Q: The target is part of a Fusarium oxidoreductase: MSIFNGVALITGAASGIGRETAISFAREGCLRLILVDRDADKLKDTEKTINEMSKNREIQVIAIPTDISKEKDIENLYSTAVEKFGRIDYVVNGAG

The starting binder is a nanobody, numbered sequentially along its chain: QVQLQESGGGLVQPGGSLRLSCAASGSTFLIFFVGWYRQPPGKQREWVATIMPVDLAFYADSVKGRFAISRDNAKNTVYLQMNDLKPEDTAVYYCNAKLRGSSSWGQGTQVTVSS

Predicted structure:
Amino acid sequence: MSIFNGVALITGAASGIGRETAISFAREGCLRLILVDRDADKLKDTEKTINEMSKNREIQVIAIPTDISKEKDIENLYSTAVEKFGRIDYVVNGAG
Amino acid sequence: QVQLQESGGGLVQPGGSLRLSCAASGSTFLIFFVGWYRQPPGKQREWVATIMPVDLAFYADSVKGRFAISRDNAKNTVYLQMNDLKPEDTAVYYCNAKLRGSSSWGQGTQVTVSS
């Protein structure tokens, strides 16, 4: 199975390596992306960047602001991911 | 419908280690959001760690760096490795499995950290 047929979840996606990894996944053809970081504004910027660079592809990107030290945020992350995509196939931990 | 059985609790000295197990029956863990919770004496139940259906794990600040949650899908079991145990880790530890709004709890296993 191609690694780009699935759903990728990238933590730390608001900046640094996590942001660049998210952009690289989109560039290489991953069509379903979950972006996770506690900085909601920067996370939205990453989402916007991916949507702009991928306008002619049917990419689905969701940004889920999450404080990974808080259970409620983790539960929301999981429930939102399952509601949108039904699965998670690849995980990249971009958070320090 | 999933039934959970915790095990591995006991009495341990400060600085010691224990590994808790949460074994599932009646259904497979493959698609469940699984967490460990604990209830210290006289306190409310608090979250400890969670593992998603993939190998992505999250921890409460109080245990990060000391505890590790993992899953073995072949054995239908989730583990909590607890290292560098402290007296404040004393609690009944519960396993919880969630799927599509449904939630199942185990009976709990007692962990006591005492000299």

Where do they meet?

A: The site spans a target helix (Glu71, Ile74, Glu75, Leu77, Tyr78), strands (Leu9, Thr11, Tyr90, Val91, Asn93) and loops (Ile68 to Lys70, Ile88, Asp89). The binder contacts it through CDR1, CDR2, CDR3 and framework residues Tyr37 and Trp47. All structures and binding changes here are computer predictions, not laboratory measurements.

Q: What comes of Thr50 to Ile, Pro53 to Tyr and Phe58 to Asp, in CDR2?

A: The design is predicted to bind more weakly than the start, with no reliable pose. Originally, Thr50 touches the target's Ile74, Pro53 its Tyr78, and Phe58 its Ile68 and Ile74. A charge probably suits those isoleucines poorly, though no mutation is isolated.

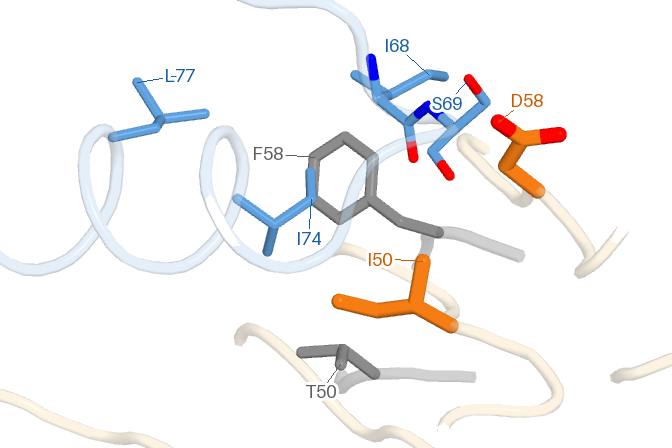
Phe58 to Asp and Thr50 to Ile near Ile68 and Ile74, with old side chains gray, new ones orange and target residues blue. Dashes in these pictures mark polar contacts in a single prediction; the text goes by what most predictions agree on, which may be fewer bonds.

Q: And Ile31 to Ser in CDR1, with Met52 to Lys and Tyr59 to Ile in CDR2?

A: Predicted binding is weaker, and the placement uncertain. Met52 originally rests on the target's Tyr78, while the other two only graze the target. Burying lysine's charge could be the cost.

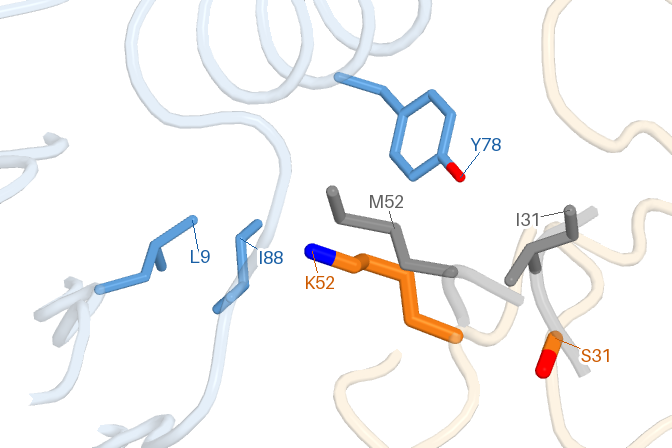
Met52 to Lys and Ile31 to Ser, with the target's Tyr78 and Ile88.

Q: What about Phe33 to Tyr in CDR1?

A: This is predicted to bind more tightly and becomes the running best. Either ring lies against the target's Ile74, Glu75 and Tyr78, and the binder's Trp47 loses Lys70. The hydroxyl may suit the polar surroundings, but the contacts don't explain the gain.

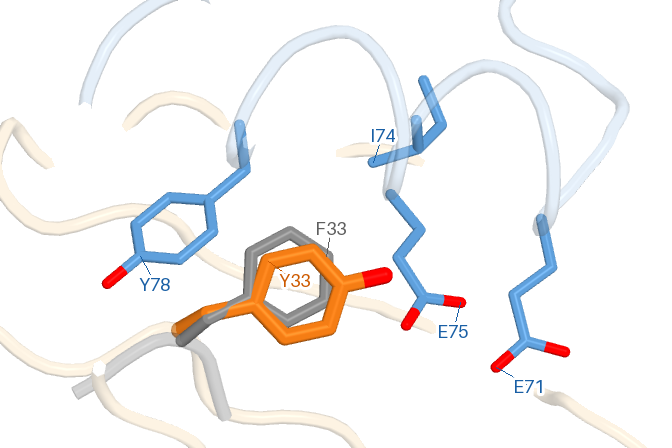
Phe33 to Tyr beside the target's Ile74, Glu75 and Tyr78.

Q: Lys98 to Arg, in CDR3?

A: Predicted binding is about the same, so Lys98 stays. Both positive side chains form a salt bridge with the target's Glu75. Arginine adds packing there, while the binder's Ile31 loses a backbone hydrogen bond to Tyr78.

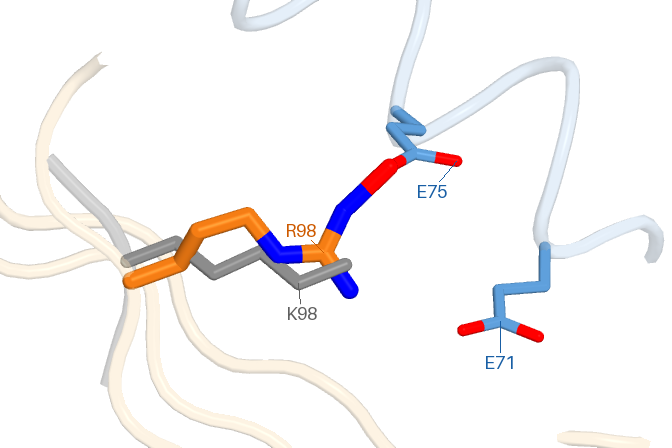
Lys98 to Arg near the target's Glu71 and Glu75.

Q: How does Phe58 to Leu fare with Arg100 to Ile in CDR3?

A: The pair is predicted to bind far more weakly and yields no dependable pose. In the running best, Phe58 covers the target's Ile68 and Ile74, and Arg100 leans on Val82. Either substitution could be responsible.

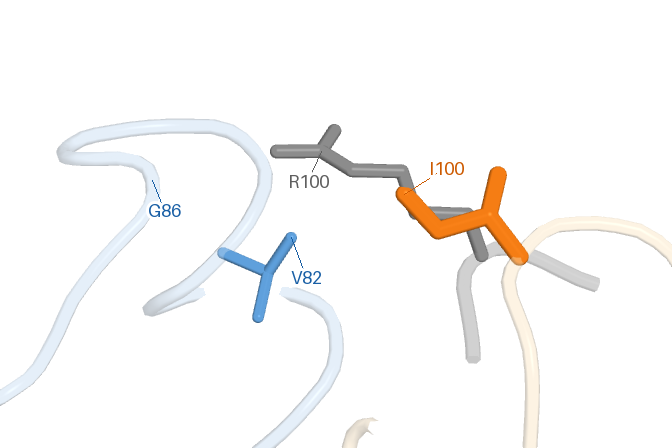
Arg100 to Ile, overlaid on the earlier pose, near the target's Val82 and Gly86.

Q: And Arg100 to Leu alone?

A: The prediction is weaker binding. Leucine touches the target's Val82 just as arginine does, so the contacts leave the loss unexplained.

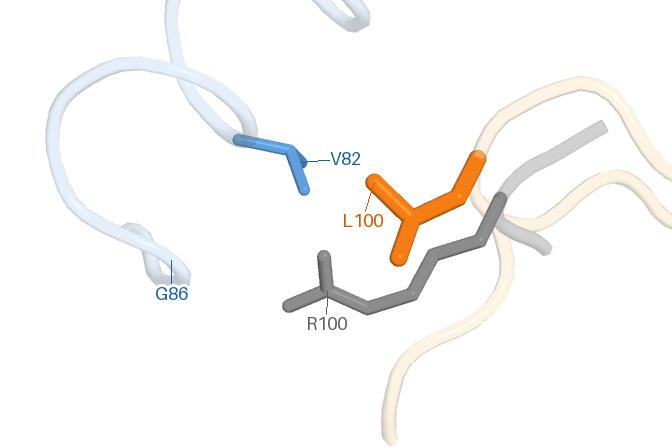
Arg100 to Leu near the target's Val82 and Gly86.

Q: What about Val54 to Leu and Phe58 to Trp, in CDR2?

A: Together they are predicted to bind more weakly. Leu54 adds the target's Tyr90 to valine's Ile88, Asp89 and Val91, and Trp58 adds Leu77. However, the binder's Met52 loses Leu77 and Pro53 loses Tyr78, so the extra bulk may displace neighbors.

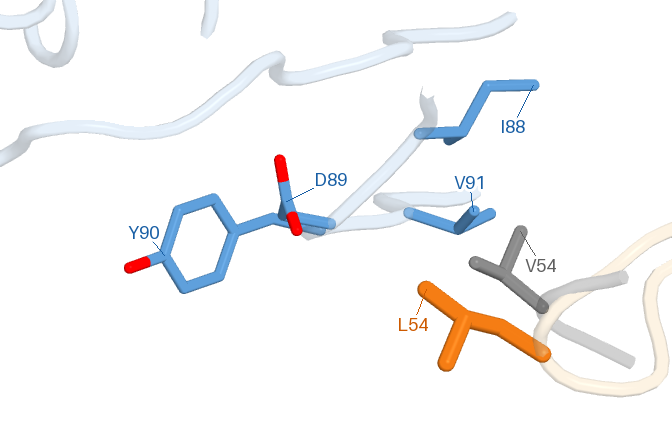
Val54 to Leu beside the target's Ile88, Asp89, Tyr90 and Val91.

Q: And Val54 to Leu with Phe32 to Glu in CDR1?

A: This design is predicted to bind far more tightly, and both mutations enter the running best. Leu54 again reaches the target's Tyr90, and Glu32 brushes Tyr78 where phenylalanine has no lasting contact. The binder's Tyr33 gains a hydrogen bond to Glu75's backbone and Trp47 regains Lys70, while Ile31, Met52 and Arg100 each lose a contact. Neither mutation can claim sole credit, but the previous loss now seems more attributable to Trp58.

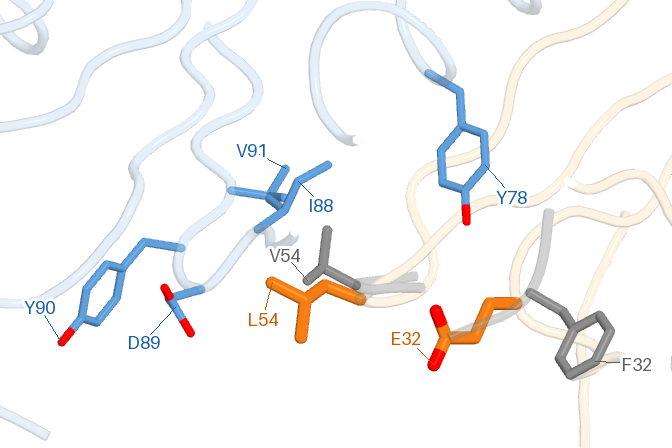
Val54 to Leu and Phe32 to Glu, with the target's Tyr78 and Ile88 to Val91.

Q: What does Leu54 to Tyr do?

A: The design is expected to bind more weakly. Tyrosine hydrogen-bonds to the backbone of the target's Asp89 but gives up Ile88 and Tyr90. Branched leucine seems to fit better than a flat ring.

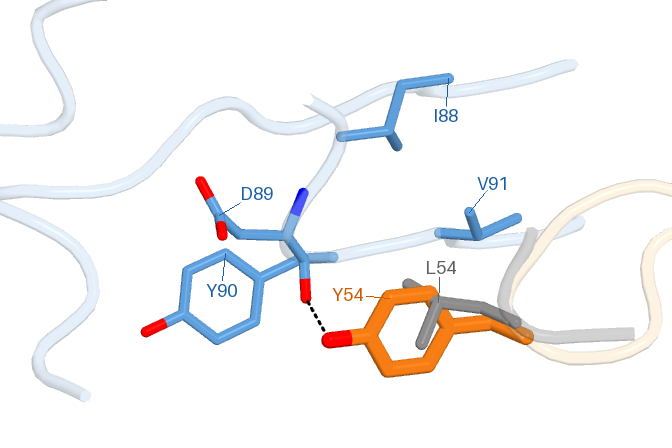
Leu54 to Tyr beside the target's Ile88 to Val91.

Q: Leu54 to Phe, with Arg100 to Lys?

A: Weaker binding is predicted. Phe54 keeps the target's Ile88, Asp89 and Val91 but misses Tyr90. Neither residue at binder position 100 holds a contact, so the ring is the likelier cause.

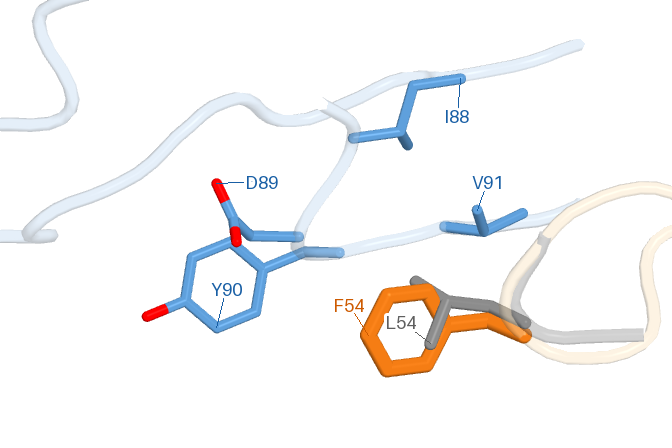
Leu54 to Phe beside the target's Ile88 to Val91.

Q: What about Glu32 to Ser and Tyr33 to Asp?

A: They are predicted to bind far more weakly, without a trustworthy pose. Glu32's touch on the target's Tyr78 is light, whereas Tyr33 spans Ile74, Glu75 and Tyr78. Aspartate removes that ring and may repel Glu75.

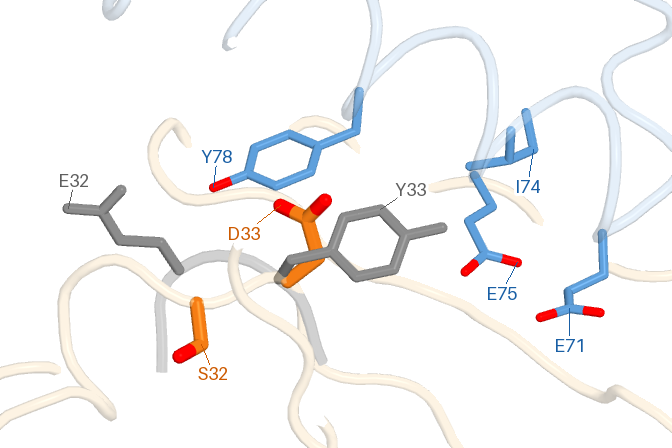
Tyr33 to Asp and Glu32 to Ser, overlaid on the earlier pose, near the target's Glu75 and Tyr78.

Q: And Tyr33 to Asp with Pro53 to Phe and Lys98 to Ser?

A: Predicted binding is far weaker, and no pose is convincing. The design removes Tyr33's ring, Pro53's fit against the target's Tyr78 and Lys98's salt bridge with Glu75. Their separate costs are unknown.

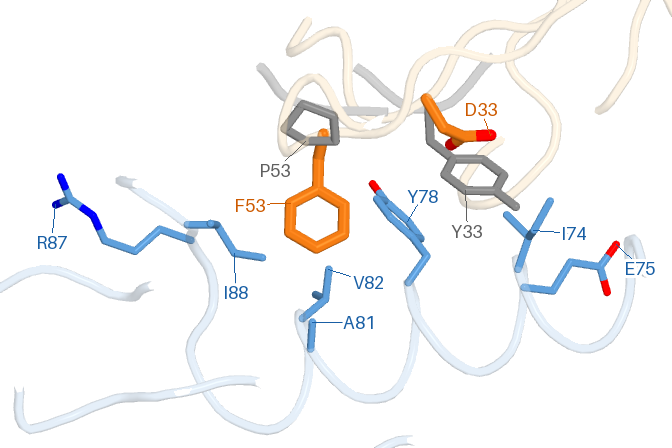
Tyr33 to Asp and Pro53 to Phe, with the target's Ile74, Glu75 and Tyr78.

Q: Leu99 to Met, in CDR3?

A: Predicted binding is essentially unchanged, and Leu99 remains. Neither side chain consistently touches the target.

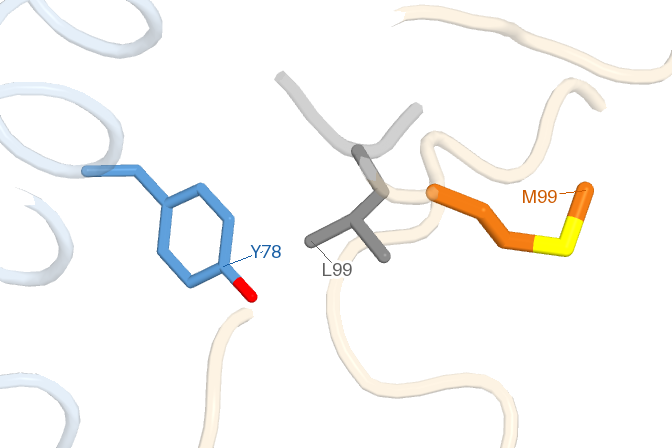
Leu99 to Met, with the target's Tyr78.

Q: What about Tyr33 to Phe with Phe58 to Tyr?

A: That is predicted to bind more weakly. Both rings keep their packing partners and the binder's Met52 regains Leu77, but position 33 loses its hydrogen bond to the target's Glu75. This fits the earlier preference for Tyr33, though Tyr58 may contribute.

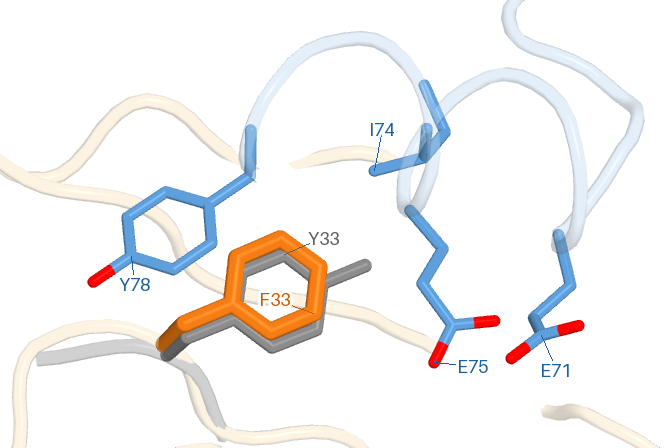
Tyr33 to Phe beside the target's Ile74, Glu75 and Tyr78.

Q: And Phe29 to Ser in CDR1, with Met52 to Leu and Ala57 to Pro in CDR2?

A: The design is predicted to bind more tightly, so all three join the running best. Leu52 touches the target's Ile74 as well as Tyr78, Pro57 newly grazes Asn93, and position 29 stays out of contact. The binder's Glu32 now packs against and hydrogen-bonds to Tyr78, and Leu56 reaches Asn93, although Tyr33 loses Ile74 and its Glu75 hydrogen bond. Snugger packing or a stiffer loop may help, but the effects can't be separated.

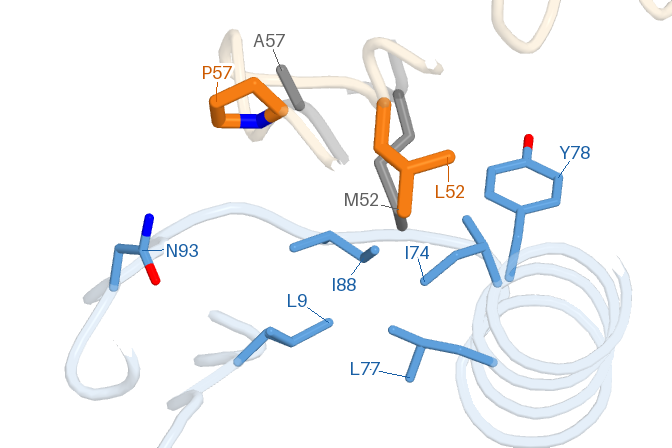
Met52 to Leu and Ala57 to Pro, with the target's Ile74, Tyr78 and Asn93.

Q: What follows from Tyr33 to Phe with Leu54 to Phe?

A: The pair is predicted to bind far more weakly. Phe33 keeps the target's Tyr78 and adds Glu75, but Phe54 lacks leucine's contacts with Asp89 and Tyr90. The binder's Glu32 also loses its hydrogen bond to Tyr78. Either mutation may contribute.

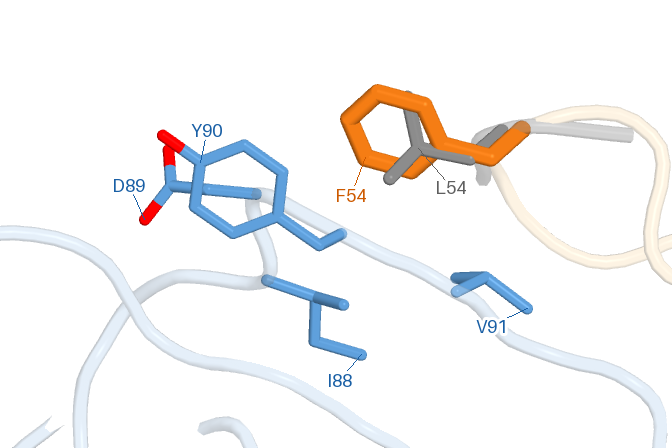
Leu54 to Phe against the target's Ile88 to Val91.

Q: Leu52 to Tyr?

A: Much weaker binding is predicted. Tyrosine still meets the target's Ile74 and Tyr78, but the binder's Glu32 loses Tyr78 and Thr50 loses Ile74. The ring probably crowds its neighbors off the helix.

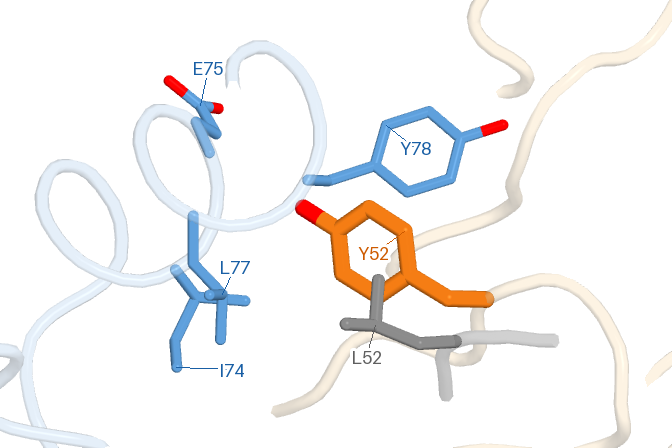
Leu52 to Tyr beside the target's Ile74, Leu77 and Tyr78.

Q: And Phe58 to Leu alone?

A: It is predicted to bind far more weakly. Leucine still touches the target's Ile68 and Ile74, yet the binder's Thr50 loses Ile74, Leu52 loses Tyr78 and Glu32 loses its hydrogen bond. Phenylalanine's shape may keep the whole face seated.

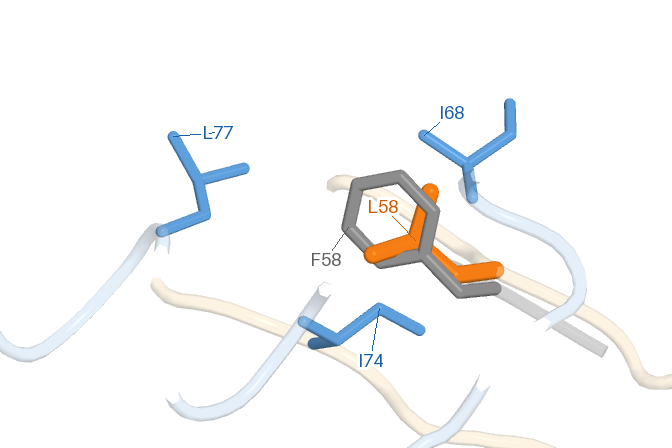
Phe58 to Leu near the target's Ile68, Ile74 and Leu77.

Q: Ser102 to Gly, in CDR3?

A: Predicted binding hardly moves, and Ser102 stays. Neither residue has a stable target contact.

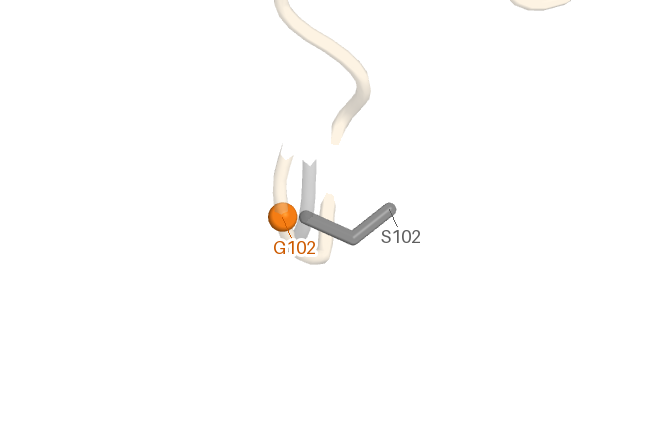
Ser102 to Gly, with no target residue close enough to draw.

Q: Which design is best overall?

A: The one carrying Ser29, Glu32, Tyr33, Leu52, Leu54 and Pro57. It is predicted to bind far more tightly than the start, with a confidently modelled interface.

Its sequence is: QVQLQESGGGLVQPGGSLRLSCAASGSTSLIEYVGWYRQPPGKQREWVATILPLDLPFYADSVKGRFAISRDNAKNTVYLQMNDLKPEDTAVYYCNAKLRGSSSWGQGTQVTVSS

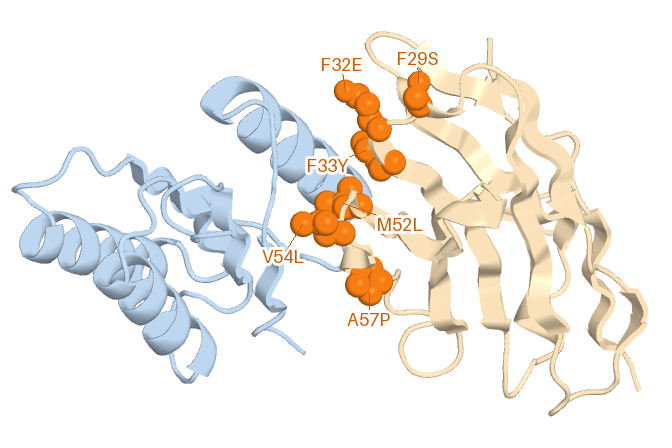
The final complex, with the target pale blue, the binder pale orange and the mutated side chains as orange spheres.

Q: What does this target want from a binder?

A: The predictions favor closely fitted, mostly nonpolar side chains. The binder's Phe58 covers the target's Ile68 and Ile74, Leu52 bridges Ile74 and Tyr78, and Leu54 lies along Ile88 to Val91. Tyr78 also takes packing from the binder's Tyr33 and Pro53 and a hydrogen bond from Glu32. Supporting contacts, none varied alone, come from Tyr37 hydrogen-bonding to Glu71, Trp47 along Ser69 to Glu71, Thr50 on Ile74, and Leu56 on Thr11, Val91 and Asn93.

The predictions disfavor rings at binder positions 52 and 54, and replacing Phe58 or Tyr33. Charges at 33, 52 and 58 also fare poorly, though only tested alongside other mutations. Extra contacts at one position are a poor guide when they cost its neighbors theirs.